Researcher: The target is a pectinesterase inhibitor domain-containing protein from Rhynchospora.

Target sequence: MGSLRPLLYYVILLSYHPFSSFAVASNVDKVCQNMKSGHVTRKDCYSVINTDPRSHSADLHGIAIISADIAIKTATSLIPDVNKFFKASSDPNHQKARQKCLQACTDVIPKLNGAAESIKSKNYVQARNVFVEAFIVPKMCFDPTENYPPLWALIERFTTVVYVAIEVSDLVHG

Starting minibinder: DAERLFRRVRELFRRYRARAAQAGNDRDAKGPIVKDLIDEFYRALNSSKISEEERRAITFRFFVAADVLLNL

Predicted complex (target, then binder):
Amino acid sequence: MGSLRPLLYYVILLSYHPFSSFAVASNVDKVCQNMKSGHVTRKDCYSVINTDPRSHSADLHGIAIISADIAIKTATSLIPDVNKFFKASSDPNHQKARQKCLQACTDVIPKLNGAAESIKSKNYVQARNVFVEAFIVPKMCFDPTENYPPLWALIERFTTVVYVAIEVSDLVHG
Amino acid sequence: DAERLFRRVRELFRRYRARAAQAGNDRDAKGPIVKDLIDEFYRALNSSKISEEERRAITFRFFVAADVLLNL
């Protein structure tokens, strides 16, 4: 009389294995698996959206709101990070580039707030168009005369986050 | 090589400037056009073997030109 209980326990444990949970399609998966960009990978999309734990249970509208919130947070933290970078610089010729970069980062914040308001009103086309502007505006931070790999990395993180917001806005609009 | 990439990027802007001109003042049409341009740029950039200095320089010039196109 071999007990079926150990085998049943094993089958139950296998049913709760992470594979079963992983197979459930989420709205994050709908967004990130449909990334067609040459700029943003699927891995980048997940790493951005998953920073907000609300994403795990959000509908597509909620993910659009979350993507805008992440972009605003990233832009808001970027100004102090750029200041810290230039404050640590020993090259006095970088003050003009600093001013242009900080101005560009500051100017993008009201644009991103406007895009977030458009999402709340379900105007995803307007939000996407503003995110495209926000993707481009920090161009002064890329000035090759500065040639700062750490500054480049800061701005690349921001443009990745904004591009996710572009893709989410397009996908939610349909 | 960098020269081939620069020629490809100039060709991208020529094609997308023509598309943007055809869209006229339709703001809803310009967003997708500029997004497609960004996508093609990064595909070209990421498939090219260039130095990091060259990559940063062409990326800077791309964003400057894309800003002009967006505001036409």
């Amino acid at each position: 009389m071999g007990s079926l209980r150990p085998l049943l326990y094993y089958v139950i444990l296998l049913s709760y294995h992470p594979f079963s949970s992983f197979a459930v399609a989420s709205n994050v998966d709908k967004v990130c698996q449909n990334m067609k960009s040459g700029h943003v990978t699927r891995k980048d999309c997940y790493s951005v959206i998953n920073t907000d734990p609300r994403s795990h249970s959000a509908d597509l509208h909620g993910i659009a709101i979350i993507s805008a919130d992440i972009a605003i947070k990233t832009a808001t933290s970027l100004i102090p990070d750029v200041n810290k970078f230039f404050k640590a610089s020993s090259d006095p010729n970088h003050q003009k580039a600093r001013q242009k970069c900080l101005q560009a980062c500051t100017d993008v914040i009201p644009k991103l707030n406007g895009a977030a308001e458009s999402i709340k009103s379900k105007n995803y086309v307007q939000a996407r168009n503003v995110f495209v502007e926000a993707f481009i505006v920090p161009k002064m931070c890329f000035d090759p005369t500065e040639n700062y790999p750490p500054l480049w990395a800061l701005i690349e993180r921001f443009t990745t986050v904004v591009y996710v917001a572009i893709e989410v806005s397009d996908l939610v609009h349909g | 090589d960098a020269e081939r990439l620069f020629r490809r990027v100039r060709e991208l802007f020529r094609r997308y400037r023509a598309r943007a001109a055809q869209a006229g003042n339709d703001r809803d049409a310009k967003g997708p056009i500029v997004k497609d341009l960004i996508d093609e740029f990064y595909r070209a950039l990421n498939s090219s073997k260039i130095s990091e200095e060259e990559r940063r320089a062409i990326t800077f010039r791309f964003f400057v030109a894309a800003d002009v196109l967006l505001n036409l």

Modeller: Every structure here, and every verdict on whether binding rises, falls or holds, is computed rather than measured.

Researcher: Will R56T, in the binder's third helix, let it engage the target more strongly?

Modeller: No, far less strongly, by prediction. Arg56 hydrogen-bonds to the target's Asn147 and lies against Trp152, whereas the threonine mutant has no reliable docked arrangement. Threonine is probably too short to reach those partners.

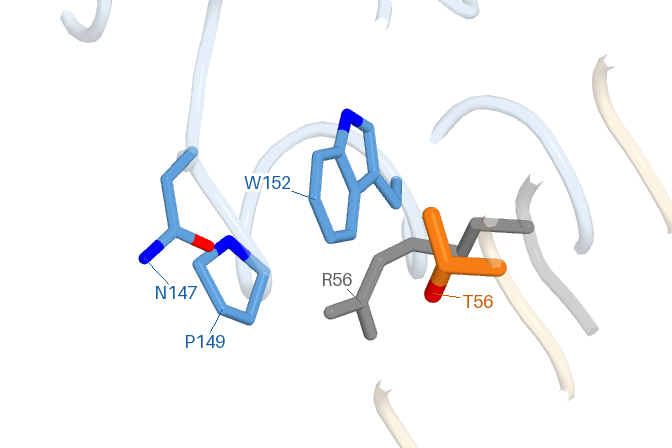
R56T near target Asn147, Pro149 and Trp152, with the old side chain gray, the new one orange and target residues blue. Each close-up shows one of several predicted models, with close polar atoms joined by dashes; the text goes by what most predictions agree on, which may be fewer bonds.

Researcher: Is D39N, in the second helix, predicted to be a gain-of-affinity mutation?

Modeller: No, it sharply reduces predicted affinity. Asp39 hydrogen-bonds to the target's Tyr163 but sits near the like-charged Glu167. Asparagine removes that repulsion, yet the mutant cannot be placed with confidence. The carboxylate's strength as a hydrogen-bond acceptor may outweigh the cost of its charge.

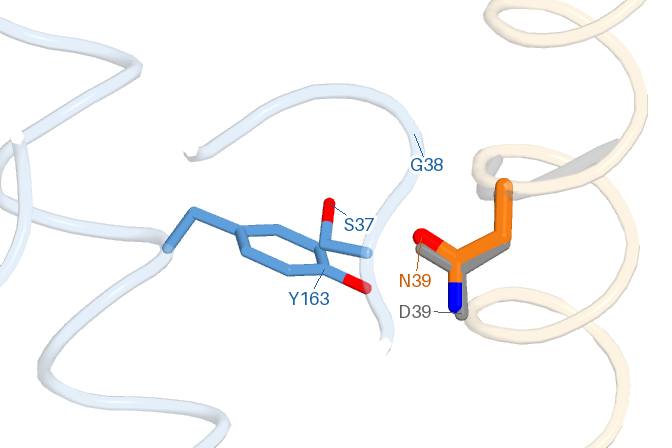
D39N laid onto the earlier pose, beside target Ser37, Gly38 and Tyr163.

Researcher: Is predicted binding preserved in the P32A mutant?

Modeller: Preserved and greatly improved, so it becomes the current lead. Pro32, in the second helix, rests on the target's Arg128, which alanine only grazes. The gains come nearby: binder Asp28 makes a backbone hydrogen bond with Arg128, and binder Lys35 forms a salt bridge with target Asp170. A small, helix-friendly residue may let this stretch settle closer.

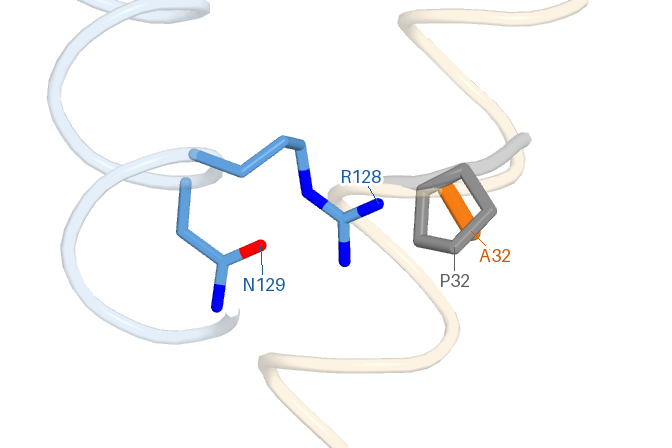
P32A beside target Arg128 and Asn129.

Researcher: Does Y42D leave the computed affinity intact?

Modeller: No, it drops steeply. Tyr42, in the binder's second helix, covers the target's Gly38, His39 and Phe135, and with aspartate no dependable complex emerges. A short, charged group presumably cannot replace the ring's broad surface.

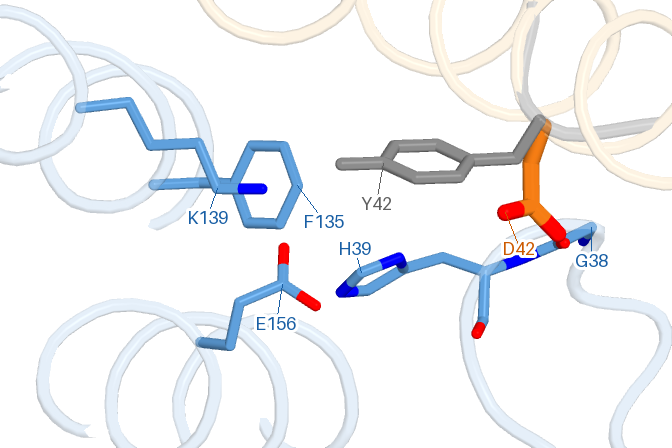
Y42D laid onto the earlier pose, near target Gly38, His39 and Phe135.

Researcher: What would you expect R27E to do to binding, if anything?

Modeller: Probably weaken it a great deal. In the current lead, Arg27 of the second helix only brushes the target's Asn129 and Glu133, and glutamate keeps just the faint Asn129 contact. Binder Tyr42 also leaves target Phe135, and binder Leu70 leaves Glu133, though new contacts form elsewhere. Repulsion from Glu133 may be shifting the binder.

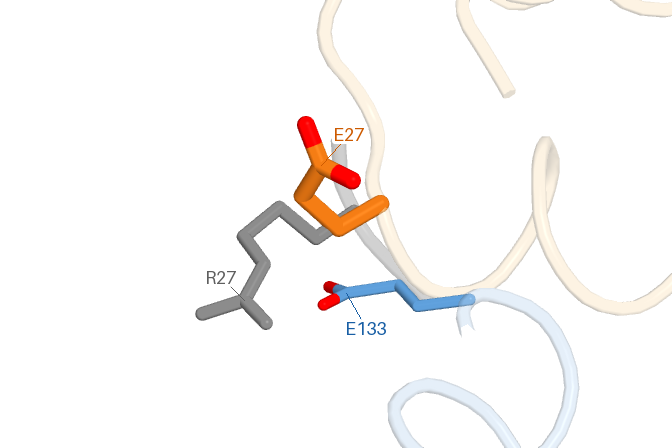
R27E beside target Glu133.

Researcher: Will I38Y make the binder engage more strongly?

Modeller: No, the model has it binding much less strongly. Tyrosine touches the same target residues as Ile38 in the second helix, Phe135 and Tyr163. Despite some new contacts, however, binder Tyr42, Thr59 and Leu70 come away from target Phe135, Trp152 and Glu133, respectively. The larger ring seems to crowd a site that fits isoleucine.

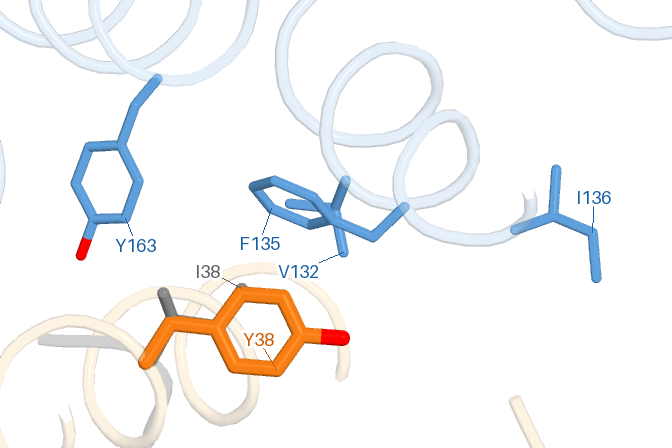
I38Y among target Val132, Phe135, Ile136 and Tyr163.

Researcher: Does K35E come out as a gain-of-affinity mutation?

Modeller: No, predicted affinity falls heavily. Lys35, in the second helix, forms salt bridges with the target's Glu167 and Asp170, leans on Ile166 and makes a backbone hydrogen bond with Tyr163. The glutamate mutant finds no convincing position, likely because attraction to that acidic patch turns into repulsion.

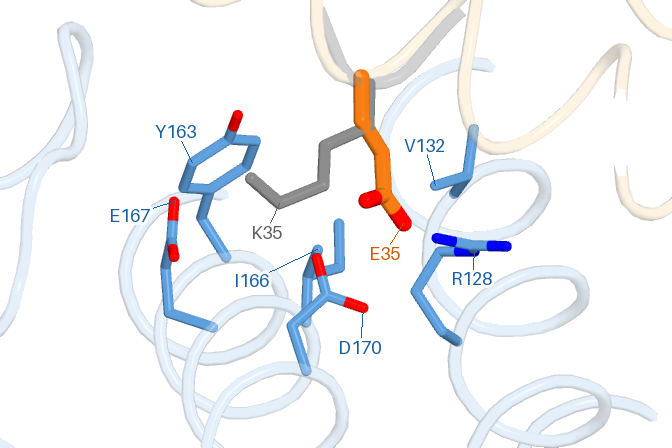
K35E laid onto the earlier pose, near target Tyr163, Ile166, Glu167 and Asp170.

Researcher: Is binding preserved with D39G?

Modeller: No, it is predicted to be greatly reduced. In the current lead, Asp39 hydrogen-bonds to the target's Tyr163 and Gly38 backbone. Glycine has no side chain to do so, and the mutant's placement is uncertain. Both replacements remove the charge near target Glu167 and both fare badly, suggesting that the carboxylate itself matters.

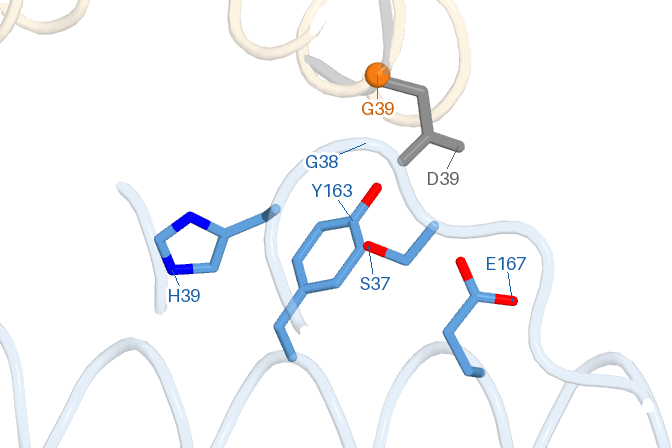
D39G laid onto the earlier pose, near target Gly38, Tyr163 and Glu167.

Researcher: Does F60Y leave affinity intact?

Modeller: Yes, predicted affinity is about the same, and the current lead stays. Phe60, in the third helix, sits on the target's Phe142 and Pro144. Tyrosine keeps those and adds Lys139, Met140 and Asp143, while binder Arg43 loses its hydrogen bond to the backbone of target Lys36. Touching more residues need not bring a net benefit.

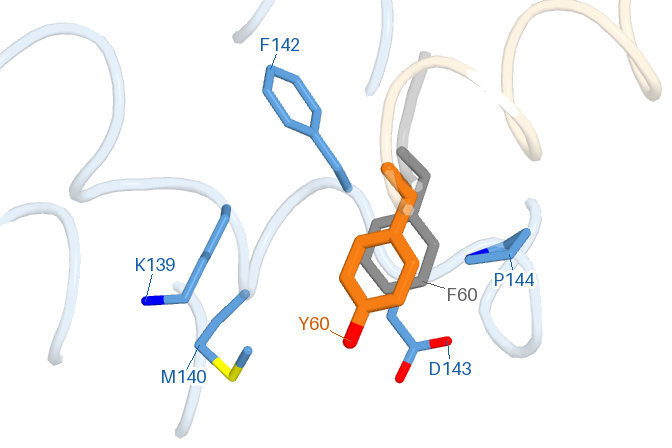
F60Y beside target Lys139, Met140, Phe142, Asp143 and Pro144.

Researcher: What do you expect A32I to do to the strength of binding?

Modeller: Probably weaken it. Like alanine, isoleucine hardly reaches the target's Arg128, but binder Asp28 loses its backbone hydrogen bond to that residue. That bond is also absent with proline, so alanine may be valuable for the local helix shape it allows.

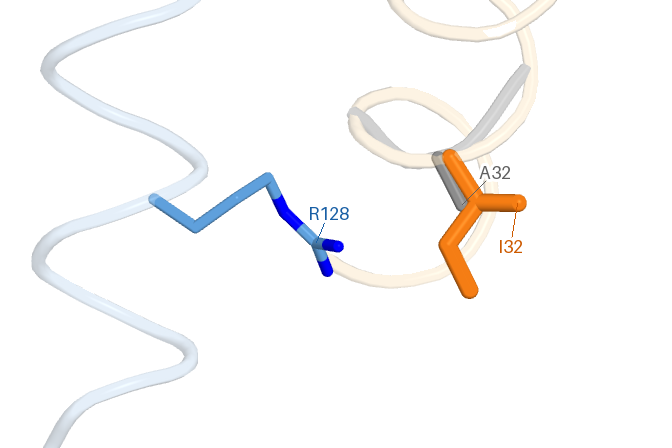
A32I beside target Arg128.

Researcher: Will Y42K let the binder hold the target more strongly?

Modeller: No, far less strongly, according to the prediction. Tyr42's packing on the target's Gly38, His39 and Phe135 gives way to a complex too uncertain to interpret. With either charge faring badly here, the site appears to prefer a broad, uncharged side chain.

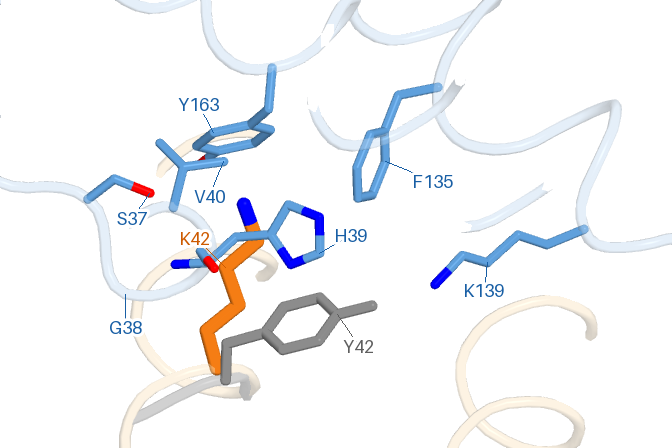
Y42K laid onto the earlier pose, near target Gly38, His39 and Phe135.

Researcher: Is D67M a gain-of-affinity mutation?

Modeller: Yes, predicted affinity improves, and this mutant becomes the current lead. In the preceding lead, Asp67 of the third helix touches only the target's Ile136, whereas methionine spreads across Phe135, Ile136 and Lys139. Binder Thr59 and Leu72 also pick up target Phe142 and Glu133, respectively, though binder Leu70 leaves Ile136. A flexible, nonpolar chain plausibly suits this greasy surface better than a carboxylate.

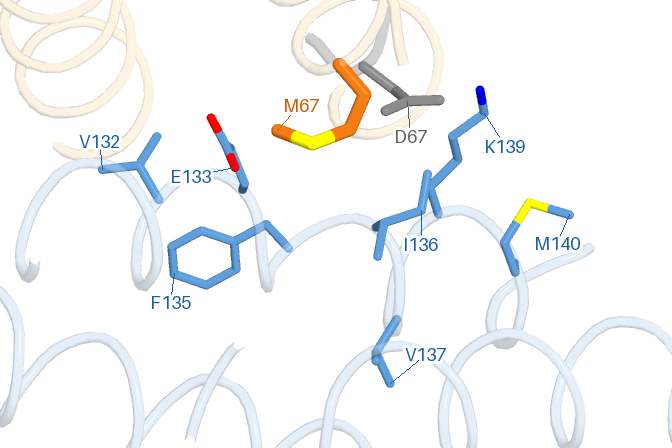
D67M near target Phe135, Ile136 and Lys139.

Researcher: Is binding preserved in the T59D mutant?

Modeller: Yes, essentially preserved in the model, so the mutation is not carried forward. Thr59, in the third helix, contacts the target's Phe142 and Trp152. Aspartate gives up Trp152 for a salt bridge with Lys139, and binder Arg56 pairs with target Glu156. Meanwhile binder Asp39 loses its hydrogen bonds to target Ser37 and Gly38. The gains and losses seem to cancel.

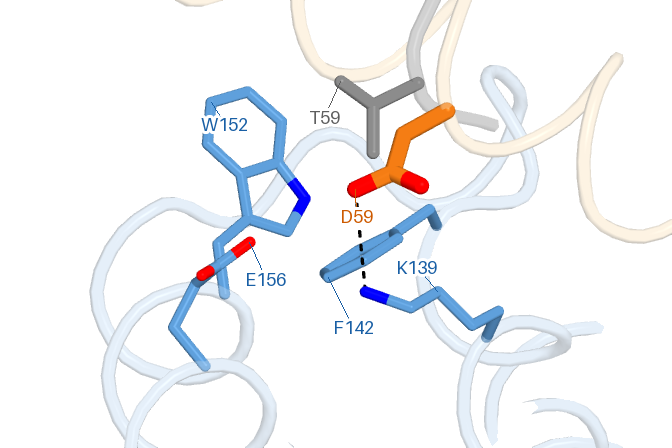
T59D among target Lys139, Phe142, Trp152 and Glu156.

Researcher: Does F60H leave the binder's affinity intact?

Modeller: No, computed affinity drops. Histidine keeps phenylalanine's contacts with the target's Phe142, Asp143 and Pro144, and even hydrogen-bonds to the Phe142 backbone, although binder Asp39 loses its bond to target Ser37. The contacts do not clearly explain the decline; perhaps histidine is too polar for this patch.

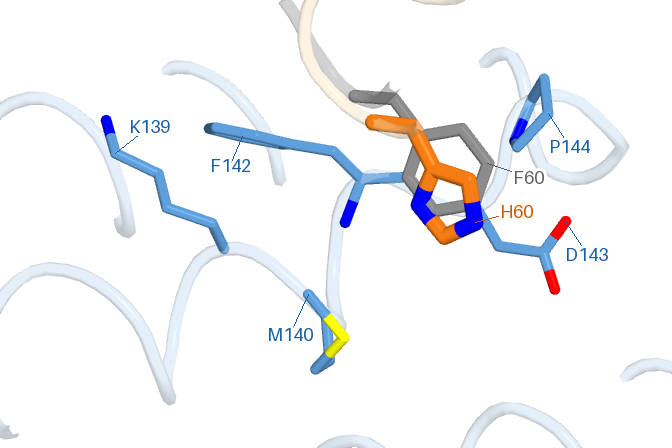
F60H beside target Phe142, Asp143 and Pro144.

Researcher: What would you expect from R56S?

Modeller: Probably much weaker binding. In the current lead, Arg56 stretches along the target's Pro149 and Trp152, and the serine mutant yields no trustworthy arrangement. As with threonine, a short side chain likely cannot stand in for arginine's long chain and flat tip.

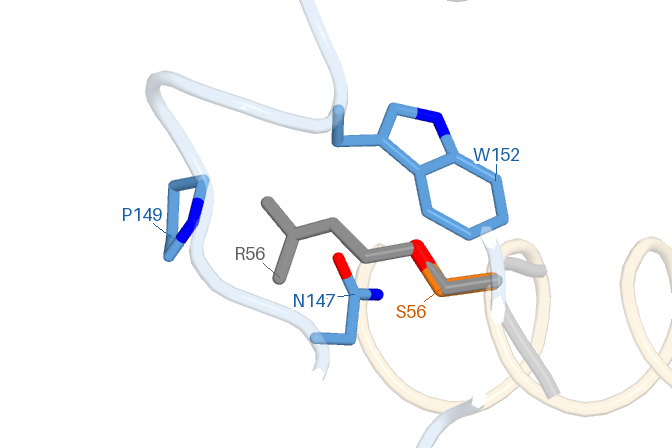
R56S laid onto the earlier pose, near target Asn147, Pro149 and Trp152.

Researcher: Will L70I let the binder engage more strongly?

Modeller: No, less strongly, by prediction. Leu70, late in the third helix, meets the target's Val132 and Glu133, and isoleucine trades Val132 for Ile136. Binder Arg27 loses its salt bridge to Glu133, and binder Asp39 and Asn46 lose hydrogen bonds to target Ser37 and Gly38. Branching closer to the backbone may nudge the binder out of line.

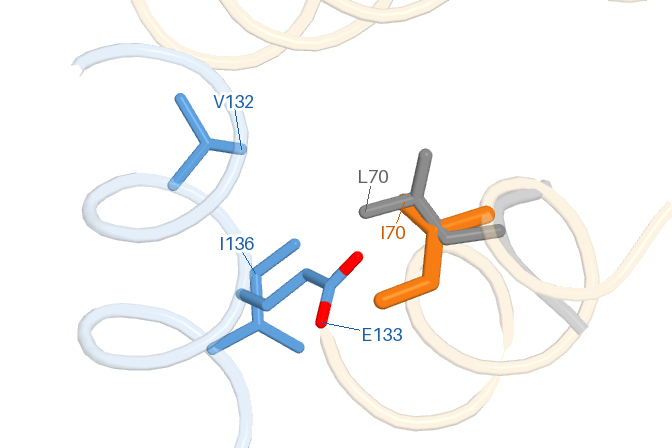
L70I beside target Val132, Glu133 and Ile136.

Researcher: With Met67 now in the binder, is I38Y a gain-of-affinity mutation?

Modeller: No, it again cuts predicted affinity severely. Ile38 still nestles against the target's Phe135 and Tyr163, and this time the tyrosine mutant cannot be docked with any confidence. That fits the idea of limited room at this site.

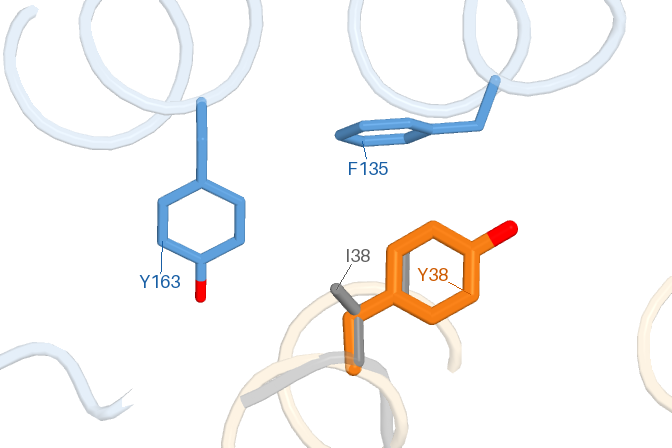
I38Y laid onto the earlier pose, beside target Phe135 and Tyr163.

Researcher: Is binding preserved with F60V?

Modeller: Yes, predicted binding is essentially preserved, and the current lead is unchanged. Valine keeps Phe60's contacts with the target's Phe142, Asp143 and Pro144 and adds Trp152. Since valine and tyrosine are tolerated while histidine costs something, hydrophobic surface seems to matter more here than an aromatic ring.

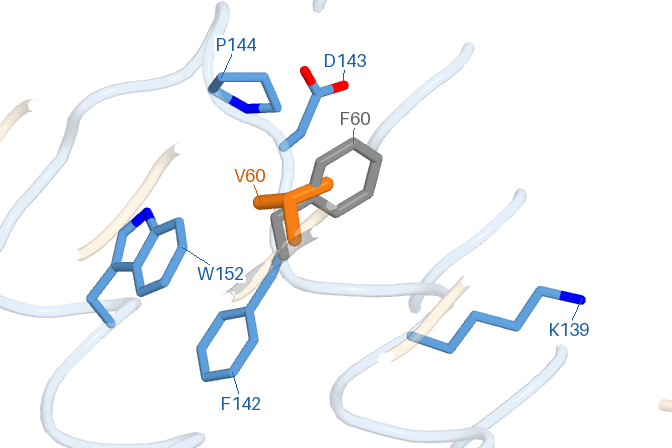
F60V near target Phe142, Asp143, Pro144 and Trp152.

Researcher: Which design comes out best overall?

Modeller: The P32A/D67M mutant, which has a confidently modelled interface and is predicted to bind far better than the starting design.

Its sequence: DAERLFRRVRELFRRYRARAAQAGNDRDAKGAIVKDLIDEFYRALNSSKISEEERRAITFRFFVAAMVLLNL

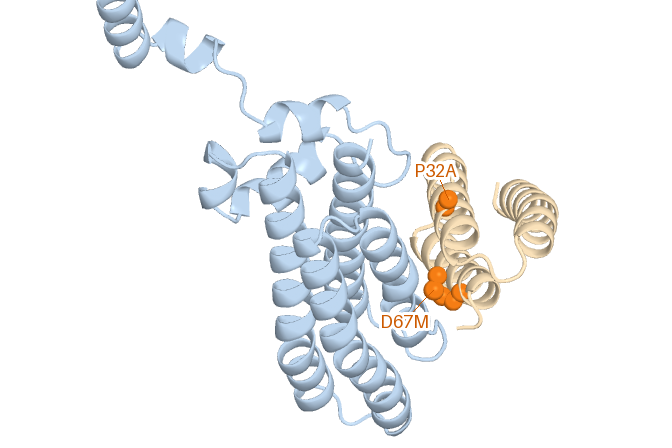
The final complex, with the target pale blue, the binder pale orange and the side chains changed by P32A/D67M as orange spheres.

Researcher: What does this target want from a binder?

Modeller: The predictions favor a nonpolar center over the target's Phe135 and Ile136, with compact Ile38 and flexible Met67 on the binder. Binder Phe63 packs there too, though no mutant tests it. Around that center they favor Tyr42's ring by target His39, long Arg56 against target Trp152, and leucine over isoleucine at binder position 70.

Among charged groups, they favor binder Lys35 facing target Glu167 and Asp170, binder Arg27 near target Glu133, and binder Asp39 as a hydrogen-bond acceptor by target Ser37 and Gly38. Small alanine does best at binder position 32. Position 59 accepts threonine or aspartate, and position 60 phenylalanine, tyrosine or valine.

On the binder, they argue against glutamate at 27 or 35, proline or isoleucine at 32, a bulky ring at 38, loss of the carboxylate at 39, charge at 42, short side chains at 56 and histidine at 60.